# Reading the interface between a minibinder and UreE

The target is the urease accessory protein UreE from Thermosynechococcus vestitus.

Target sequence: MFTLTQLCPTPLENARQLHLSLTAEERCRRRLHCHSDEGESLYLKLPRGITLQPGDRLRDEDATVIVTVHAKPEPTLKVMASTPLDLLRAAYHLGNRHVPLEIHTDYLRLGADSVVQTMLEQRGLTVTFEVAPFCPERGAYHAH

Starting minibinder, 64 residues: VNIELTPRQRRQLRRLLALLEKGEMTALEALIRIYRLAGDDIEFARYAAQQFNEWARREREANQ

Modelled complex:
């Protein structure tokens, strides 16, 4: 089992290379027992204030392993509106509720949530399901 | 997308669709359940999501 303690922005070519697919919620965890994509047991023990991004590299204390983080496909809602203005208003209201969002020109993506789904549909928005990577916008509020 | 389902995957999907038809489960609950059952088989999870979207679309049309 490898204990990963820190971001490693530079490659370590002599370290063992592993890959770790995590959901958006898991990428916010400071402490997490998980398995690499290769099946290795990993334990994340990260400093406060780190939210992992896809492509981030983690290392253990002794720099024997490098783990590249990926976004694991997960249940998401894809949200569309009949007008661009309605989509902008939806993003505003979801942001006001602190709902993590991906914001795209023609749609929003959020994590699967039945309460939010109902609210969006009641406002006339089209909500479909996708199993997809979820990479929400980072906001100032996530920093503390 | 059409994929070849294993017999186990086919049973899992049929069971969840039956619960949808009975009103005993929502399409979103079914999606979360099948995602957990799929484990690392992301293509099966994606295929199931398409089936649940199609069911939800048909339900909206039937209620109009």
């Amino acid at each position: 089992m490898f204990t990963l303690t820190q971001l490693c922005p530079t490659p370590l070519e002599n370290a063992r290379q592993l890959h770790l697919s995590l959901t958006a919620e898991e990428r916010c965890r400071r402490r997490l027992h998980c398995h690499s994509d290769e099946g290795e047991s990993l334990y994340l023990k990260l400093p406060r204030g780190i939210t992992l991004q896809p492509g981030d590299r983690l290392r253990d204390e002794d720099a024997t392993v490098i783990v590249t983080v990926h976004a694991k496909p997960e249940p998401t809602l894809k949200v569309m509106a009949s007008t661009p203005l309605d989509l902008l208003r939806a993003a505003y209201h979801l942001g006001n509720r602190h709902v993590p969002l991906e914001i795209h020109t023609d749609y929003l993506r959020l994590g699967a949530d039945s309460v939010v789904q109902t609210m969006l549909e009641q406002r006339g928005l089209t909500v479909t399901f996708e199993v997809a990577p979820f990479c929400p916008e980072r906001g100032a509020y996530h920093a503390h | 997308v059409n994929i070849e389902l294993t017999p186990r995957q086919r049973r899992q999907l049929r069971r969840l669709l039956a619960l949808l038809e009975k009103g005993e489960m929502t399409a979103l609950e079914a999606l979360i359940r099948i995602y957990r059952l799929a484990g690392d088989d992301i293509e099966f999870a994606r295929y199931a999501a398409q089936q649940f979207n199609e069911w939800a679309r048909r339900e909206r049309e039937a209620n109009q």

Every structure and outcome here comes from a computer prediction, not a laboratory measurement.

## Along the target strand at Phe129 and Val131

Q: What does Ala45→Trp/Arg46→Val, in the binder's third helix, do to the starting design?

A: It is predicted to weaken binding severely. Both original residues rest against target Val131, and Arg46 also hydrogen-bonds to its backbone. The mutant cannot be placed with confidence. Tryptophan may be too bulky, and valine's side chain cannot form that bond, but their effects are not separated. The start remains the baseline.

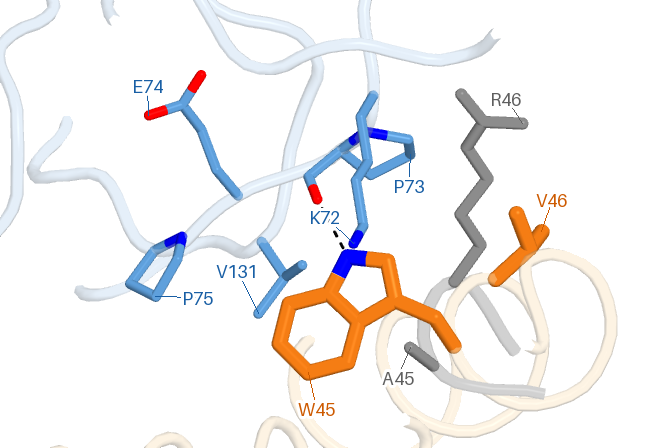
Ala45→Trp/Arg46→Val near target Pro73, Pro75 and Val131, with the old binder laid onto the new pose, old side chains in gray, new ones in orange and target residues in blue. Each close-up shows one of several predicted models, with close polar atoms joined by dashes; the discussion ignores those that don't recur across predictions.

Q: How does Leu31→Val/Asn53→Leu, spanning the second and third helices, fare?

A: The calculation strongly disfavors it. In the baseline, binder Leu31 touches target Pro75 and Phe129, while binder Asn53 lies against Phe129 and hydrogen-bonds to its backbone. No reliable arrangement emerges for the mutant, perhaps because valine has less reach and leucine lacks asparagine's bonding amide.

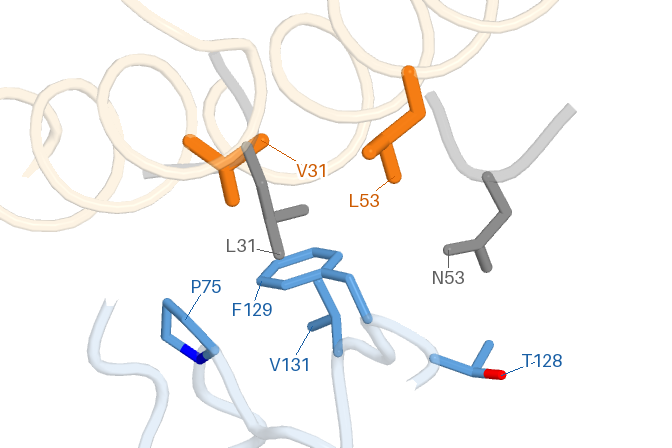
Leu31→Val/Asn53→Leu beside target Pro75, Thr128, Phe129 and Val131.

Q: What about Ala27→Pro/Leu28→Met, early in the second helix?

A: This pair is predicted to strengthen binding and becomes the baseline. Proline keeps alanine's contact with target Phe129. Methionine retains leucine's contacts with target Ala112, Asp113, Ser114 and Phe129, and adds Leu77 and Gln117. Binder Ile32 also comes to touch target Pro75. The longer, flexible methionine plausibly fills this patch better, though the gain belongs to the pair.

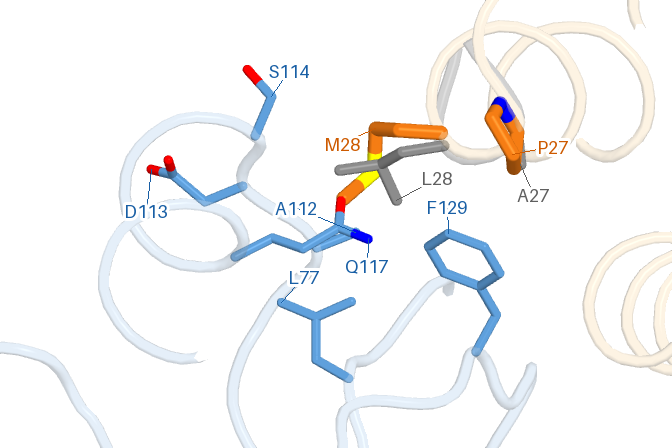
Ala27→Pro/Leu28→Met among target Leu77, Ala112, Ser114, Gln117 and Phe129.

Q: What happens with Ile32→Leu/Arg46→Gln, in the second and third helices?

A: The mutant is slightly favored by the calculation, and both replacements are carried forward. Leucine meets target Pro75 just as isoleucine does. Glutamine, like arginine, can donate a hydrogen bond, and it keeps both the backbone bond and the packing at target Val131. These unchanged contacts do not explain the small gain.

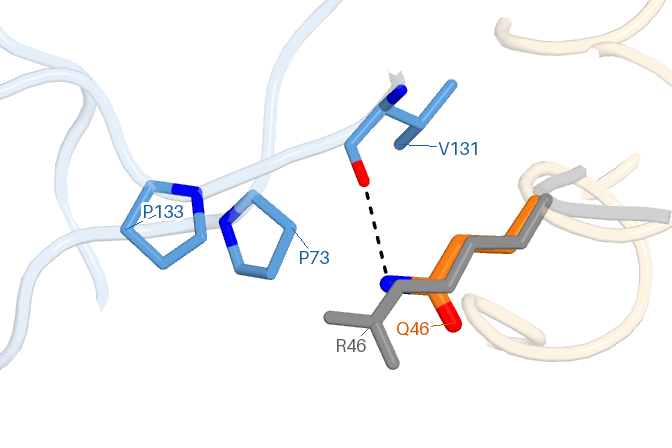
Arg46→Gln with target Pro73, Val131 and Pro133.

Q: How does Pro27→Ala/Gln46→Arg, which restores two starting residues, compare?

A: It is predicted to be harmless but no real help, so the baseline stays. Either residue at binder position 27 touches target Phe129, and either at position 46 bonds to the backbone of target Val131. Neither proline's ring nor glutamine's lack of charge appears essential.

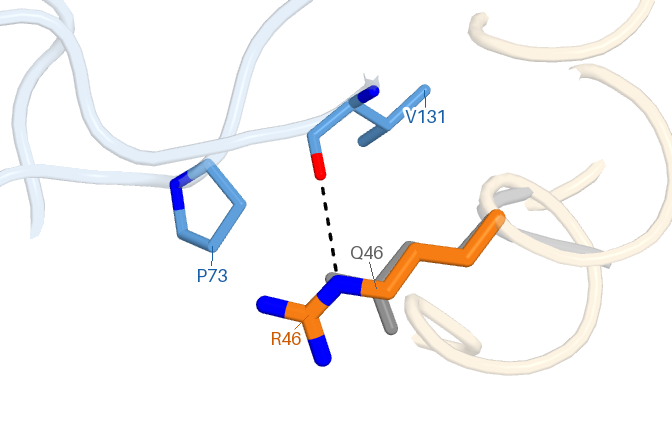
Gln46→Arg next to target Pro73 and Val131.

## The second helix, facing target Ser114 and Pro75

Q: What does Met28→Asn do on its own?

A: It is predicted to be very harmful. Methionine spans the target patch formed by Leu77, Ala112 to Ser114, Gln117 and Phe129, whereas with asparagine the binder has no dependable placement. A short, polar amide is probably a poor substitute for a long, greasy side chain against leucine and phenylalanine.

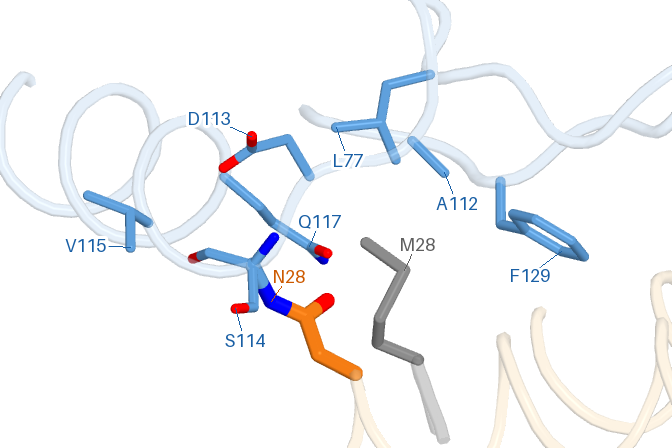
Met28→Asn with target Leu77, Ala112 to Val115, Gln117 and Phe129.

Q: And Lys22→Arg/Met28→Leu, which includes a replacement in the first helix?

A: The calculation disfavors this mutant. Neither lysine nor arginine at binder position 22 makes lasting contact with UreE. Leucine at 28 keeps only target Ser114 and Phe129 from methionine's broad footprint, so lost packing is the likelier cause.

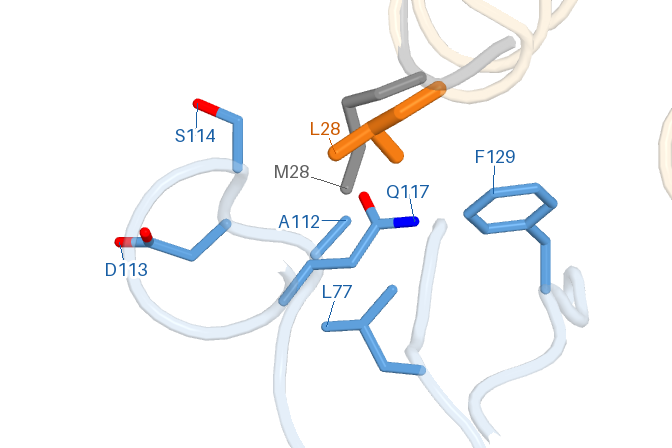
Met28→Leu against the target patch around Leu77, Ser114, Gln117 and Phe129.

Q: Farther along the second helix, what comes of Leu32→Asn/Tyr35→Trp?

A: Binding is predicted to weaken sharply. Both baseline residues lean on target Pro75. Binder Tyr35 also touches target Glu74 and Val131 and hydrogen-bonds to the backbone of Pro73. The mutant's position is uncertain. Asparagine removes nonpolar surface, and tryptophan trades the tyrosine hydroxyl for a larger ring system, so either could be responsible.

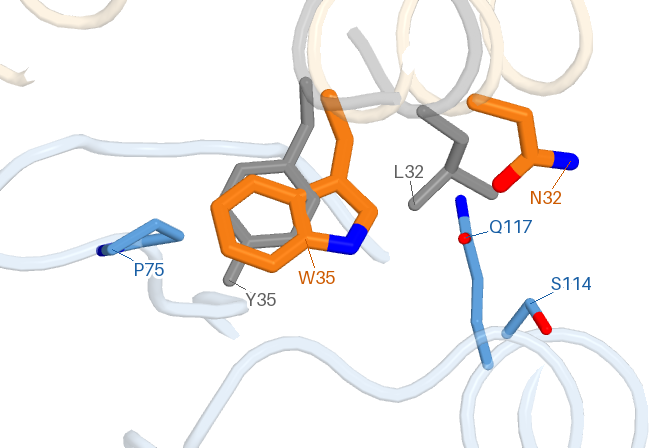
Leu32→Asn/Tyr35→Trp near target Pro75, Ser114 and Gln117, with the old binder overlaid on the new pose.

## Binder position 46 and the target backbone

Q: What is the effect of Gln46→Met alone?

A: This replacement is strongly disfavored by the calculation. Methionine is close to glutamine in size and still lies against target Val131, but the hydrogen bond to that residue's backbone disappears. Glutamine and arginine both make the bond, which suggests that this position needs a polar group to pair with the strand, and that packing alone is not enough.

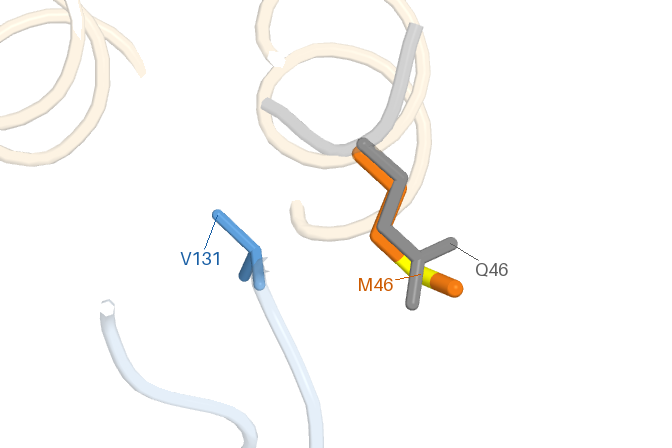
Gln46→Met beside target Val131.

Q: Where does Ala18→Glu/Gln46→Arg land?

A: It is predicted to be about neutral and is not kept. Binder position 18, in the first helix, has no consistent target contact before or after. Arginine preserves the packing and backbone bond at target Val131, again looking like a workable alternative to glutamine. Binder Asn53 loses its contact with target Thr128 at no evident cost.

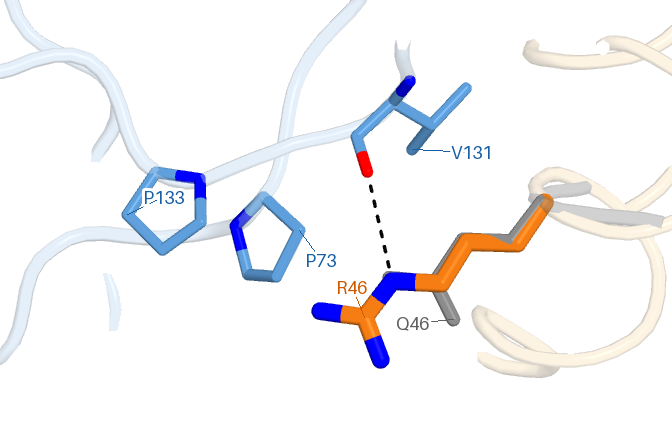
Gln46→Arg alongside target Pro73, Val131 and Pro133.

## Both contact helices, around target Phe129

Q: What does Pro27→Ala/Met28→Leu do to the present baseline?

A: The calculation finds little difference, and the baseline holds. Alanine still touches target Phe129, while leucine keeps target Asp113, Ser114 and Phe129 but gives up Leu77, Ala112 and Gln117. The contacts do not explain why this is tolerated when the opposite pair of replacements is favored in the starting design. The effect may depend on the surrounding sequence.

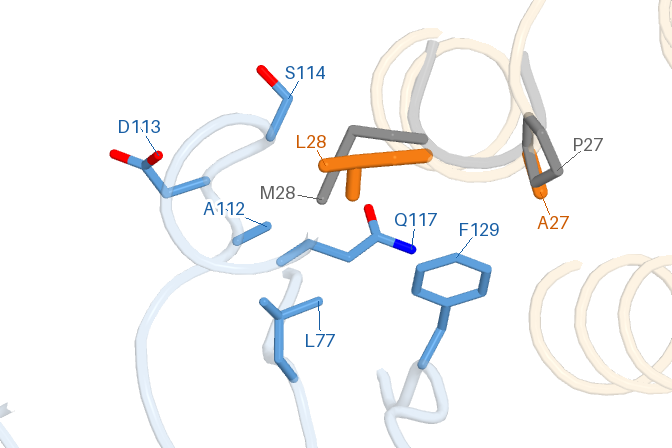
Pro27→Ala/Met28→Leu with target Leu77, Asp113, Ser114, Gln117 and Phe129.

Q: How does the binder respond to Tyr35→Ile/Ala49→Val, in its second and third helices?

A: The pair is predicted to be highly damaging, and no convincing complex forms in the model. Isoleucine's side chain cannot reproduce tyrosine's hydrogen bond to target Pro73. Binder Ala49 only grazes target Val131, and a branched valine might crowd that spot or suit the helix less well. Neither replacement can be singled out.

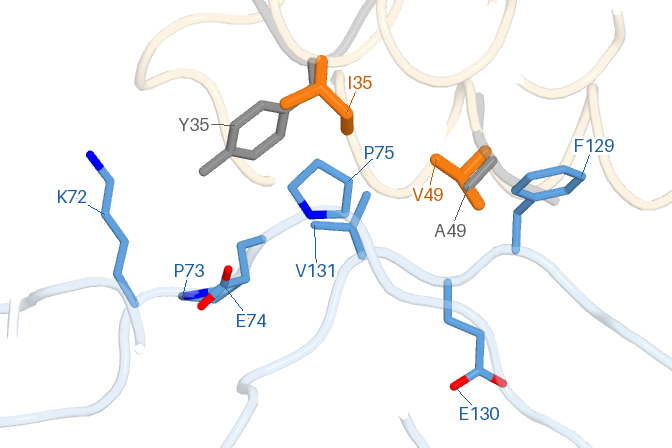
Tyr35→Ile/Ala49→Val with target Lys72 to Pro75 and Phe129 to Val131.

Q: What follows from Met28→Asn/Asn53→Met?

A: Predicted binding is much weaker, with no trustworthy placement on UreE. The swap removes both methionine's reach across the target's Ser114 patch and the amide of binder Asn53, which sits against target Thr128 and bonds to the Phe129 backbone. Met28→Asn is already strongly disfavored alone, so this says little about position 53.

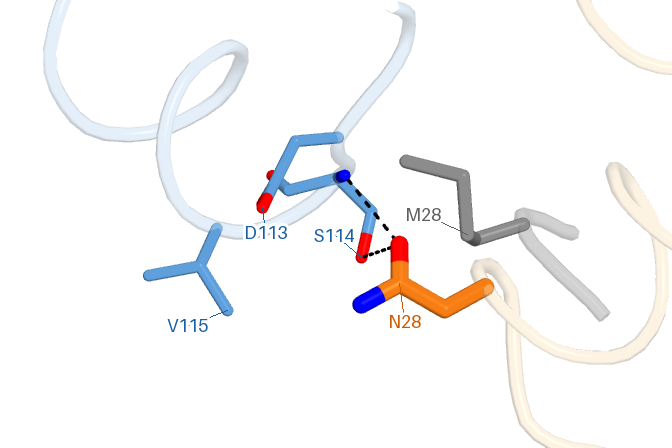
Met28→Asn near target Asp113, Ser114 and Val115, with the old binder superimposed on the new pose.

Q: What about Met28→Leu with nothing else changed?

A: It is predicted to weaken binding, though less than asparagine does. Leucine holds on to target Asp113, Ser114 and Phe129 but misses Leu77, Ala112 and Gln117. This isolates an advantage for methionine, probably its longer, unbranched reach, at least when binder residue 27 is proline.

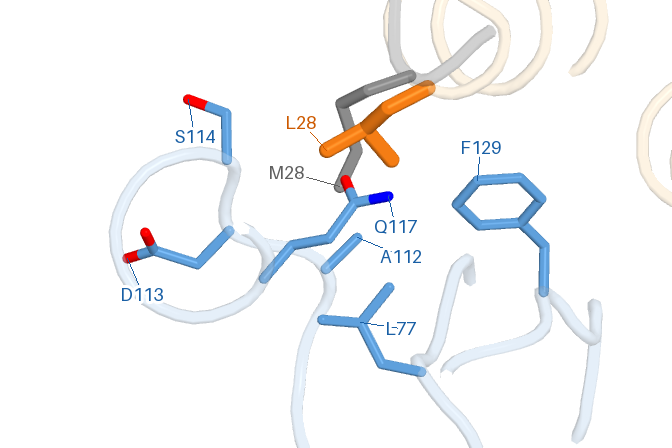
Met28→Leu facing target Leu77, Ala112 to Ser114, Gln117 and Phe129.

Q: Within the third helix, how does Ile42→Val/Ala49→Leu turn out?

A: It is heavily disfavored by the calculation. In the baseline, binder Ile42 rests on target Pro73 and binder Ala49 just brushes target Val131. The model cannot settle where the mutant sits. Trimming position 42 may loosen its contact, while enlarging 49 may push the helix away from the strand.

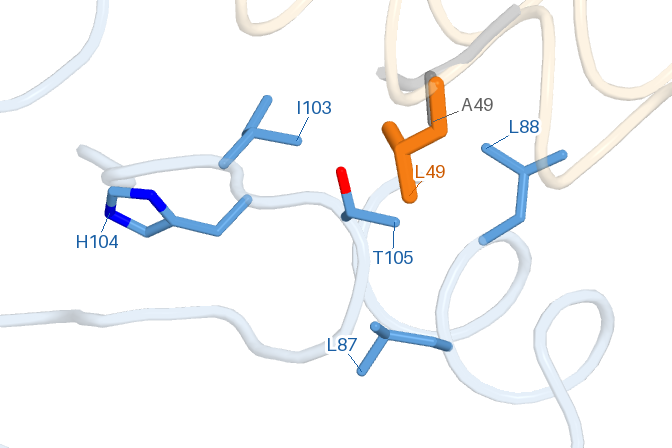
Ala49→Leu with target Leu87, Leu88 and Ile103 to Thr105, the old binder laid onto the new pose.

Q: What is the verdict on Tyr35→His/Asn53→Leu?

A: This mutant is predicted to be very harmful. It alters two binder residues that hydrogen-bond to the target backbone, Tyr35 at Pro73 and Asn53 at Phe129, and its own contacts are too uncertain to read. Histidine can donate a hydrogen bond but may fall short of tyrosine's reach, and leucine's side chain offers none.

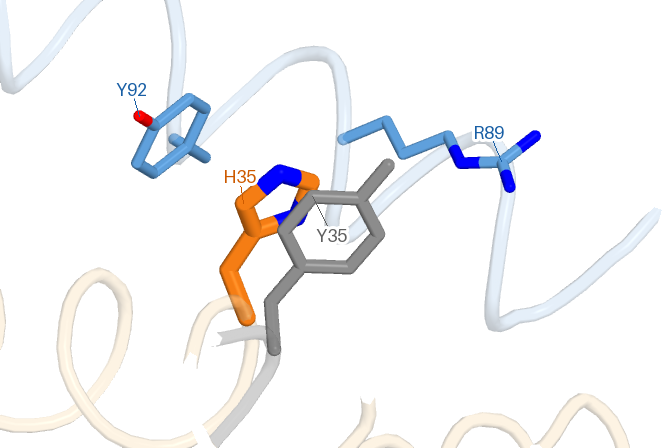
Tyr35→His near target Arg89 and Tyr92, with the old binder overlaid on the new pose.

Q: How does Met28→Asn/Phe52→Asn, across the second and third helices, perform?

A: A large loss of binding is predicted. Two nonpolar side chains become small and polar, and the binder's location is left in doubt. Binder Phe52 only skims target Phe129 in the baseline. Losing methionine's broad contact could account for the whole result, so the role of position 52 stays unresolved.

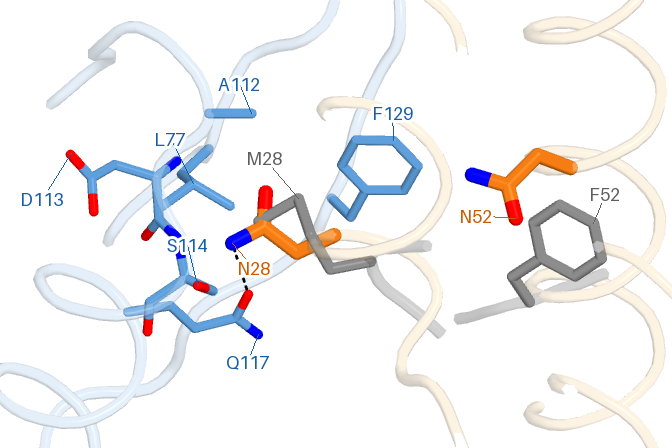
Met28→Asn/Phe52→Asn among target Leu77, Ser114, Gln117 and Phe129.

Q: What does Leu31→Phe do in the second helix?

A: It is predicted to be helpful and joins the baseline. Phenylalanine keeps leucine's contacts with target Pro75 and Phe129 and extends to Ala112, Glu130 and Val131. Its broad aromatic ring seems to fill space that leucine leaves open. Nearby packing shifts too: binder Ile42 gains target Val131 and binder Ala49 gains target Phe129, while binder Ala45 and Gln46 stop packing against Val131. Gln46 keeps its hydrogen bond.

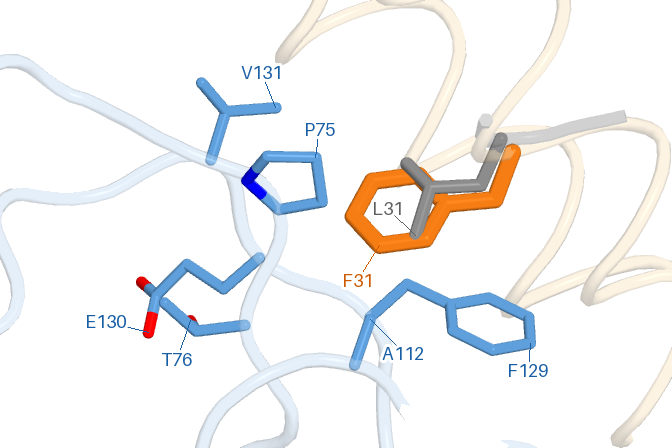
Leu31→Phe surrounded by target Pro75, Thr76, Ala112 and Phe129 to Val131.

## The whole interface

The best design overall carries Ala27→Pro/Leu28→Met/Leu31→Phe/Ile32→Leu/Arg46→Gln. The calculation favors it far above the start and models its interface with confidence.

Final sequence: VNIELTPRQRRQLRRLLALLEKGEMTPMEAFLRIYRLAGDDIEFAQYAAQQFNEWARREREANQ

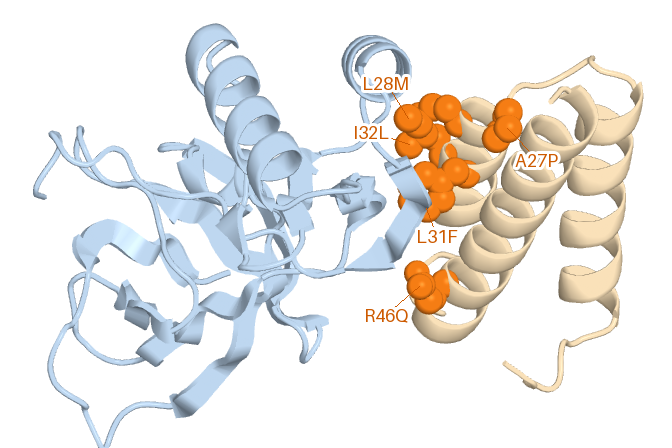
The final complex, with UreE in pale blue, the binder in pale orange and the side chains that differ from the start as orange spheres.

Against this face of UreE, the predictions favor broad nonpolar packing from the binder's second helix. An aromatic ring at position 31 bridges target Pro75 and the strand from Phe129 to Val131. A long, flexible methionine at 28 reaches target Leu77 and Gln117. Leucine there is disfavored beside Pro27 but tolerated beside Ala27. Position 27 itself accepts proline or alanine, and 32 accepts leucine or isoleucine.

The predictions also favor side chains that hydrogen-bond to the target backbone: binder Tyr35 to Pro73, glutamine or arginine at 46 to Val131, and binder Asn53 to Phe129. The case is clearest at 46, since 35 and 53 change only alongside other residues.

The clearest things to avoid, by these calculations, are a short polar residue at 28 and a nonpolar one at 46. Paired replacements also caution, less firmly, against shrinking 31 or 42, making 32 polar, replacing Tyr35 or Asn53, and enlarging the alanines at 45 and 49.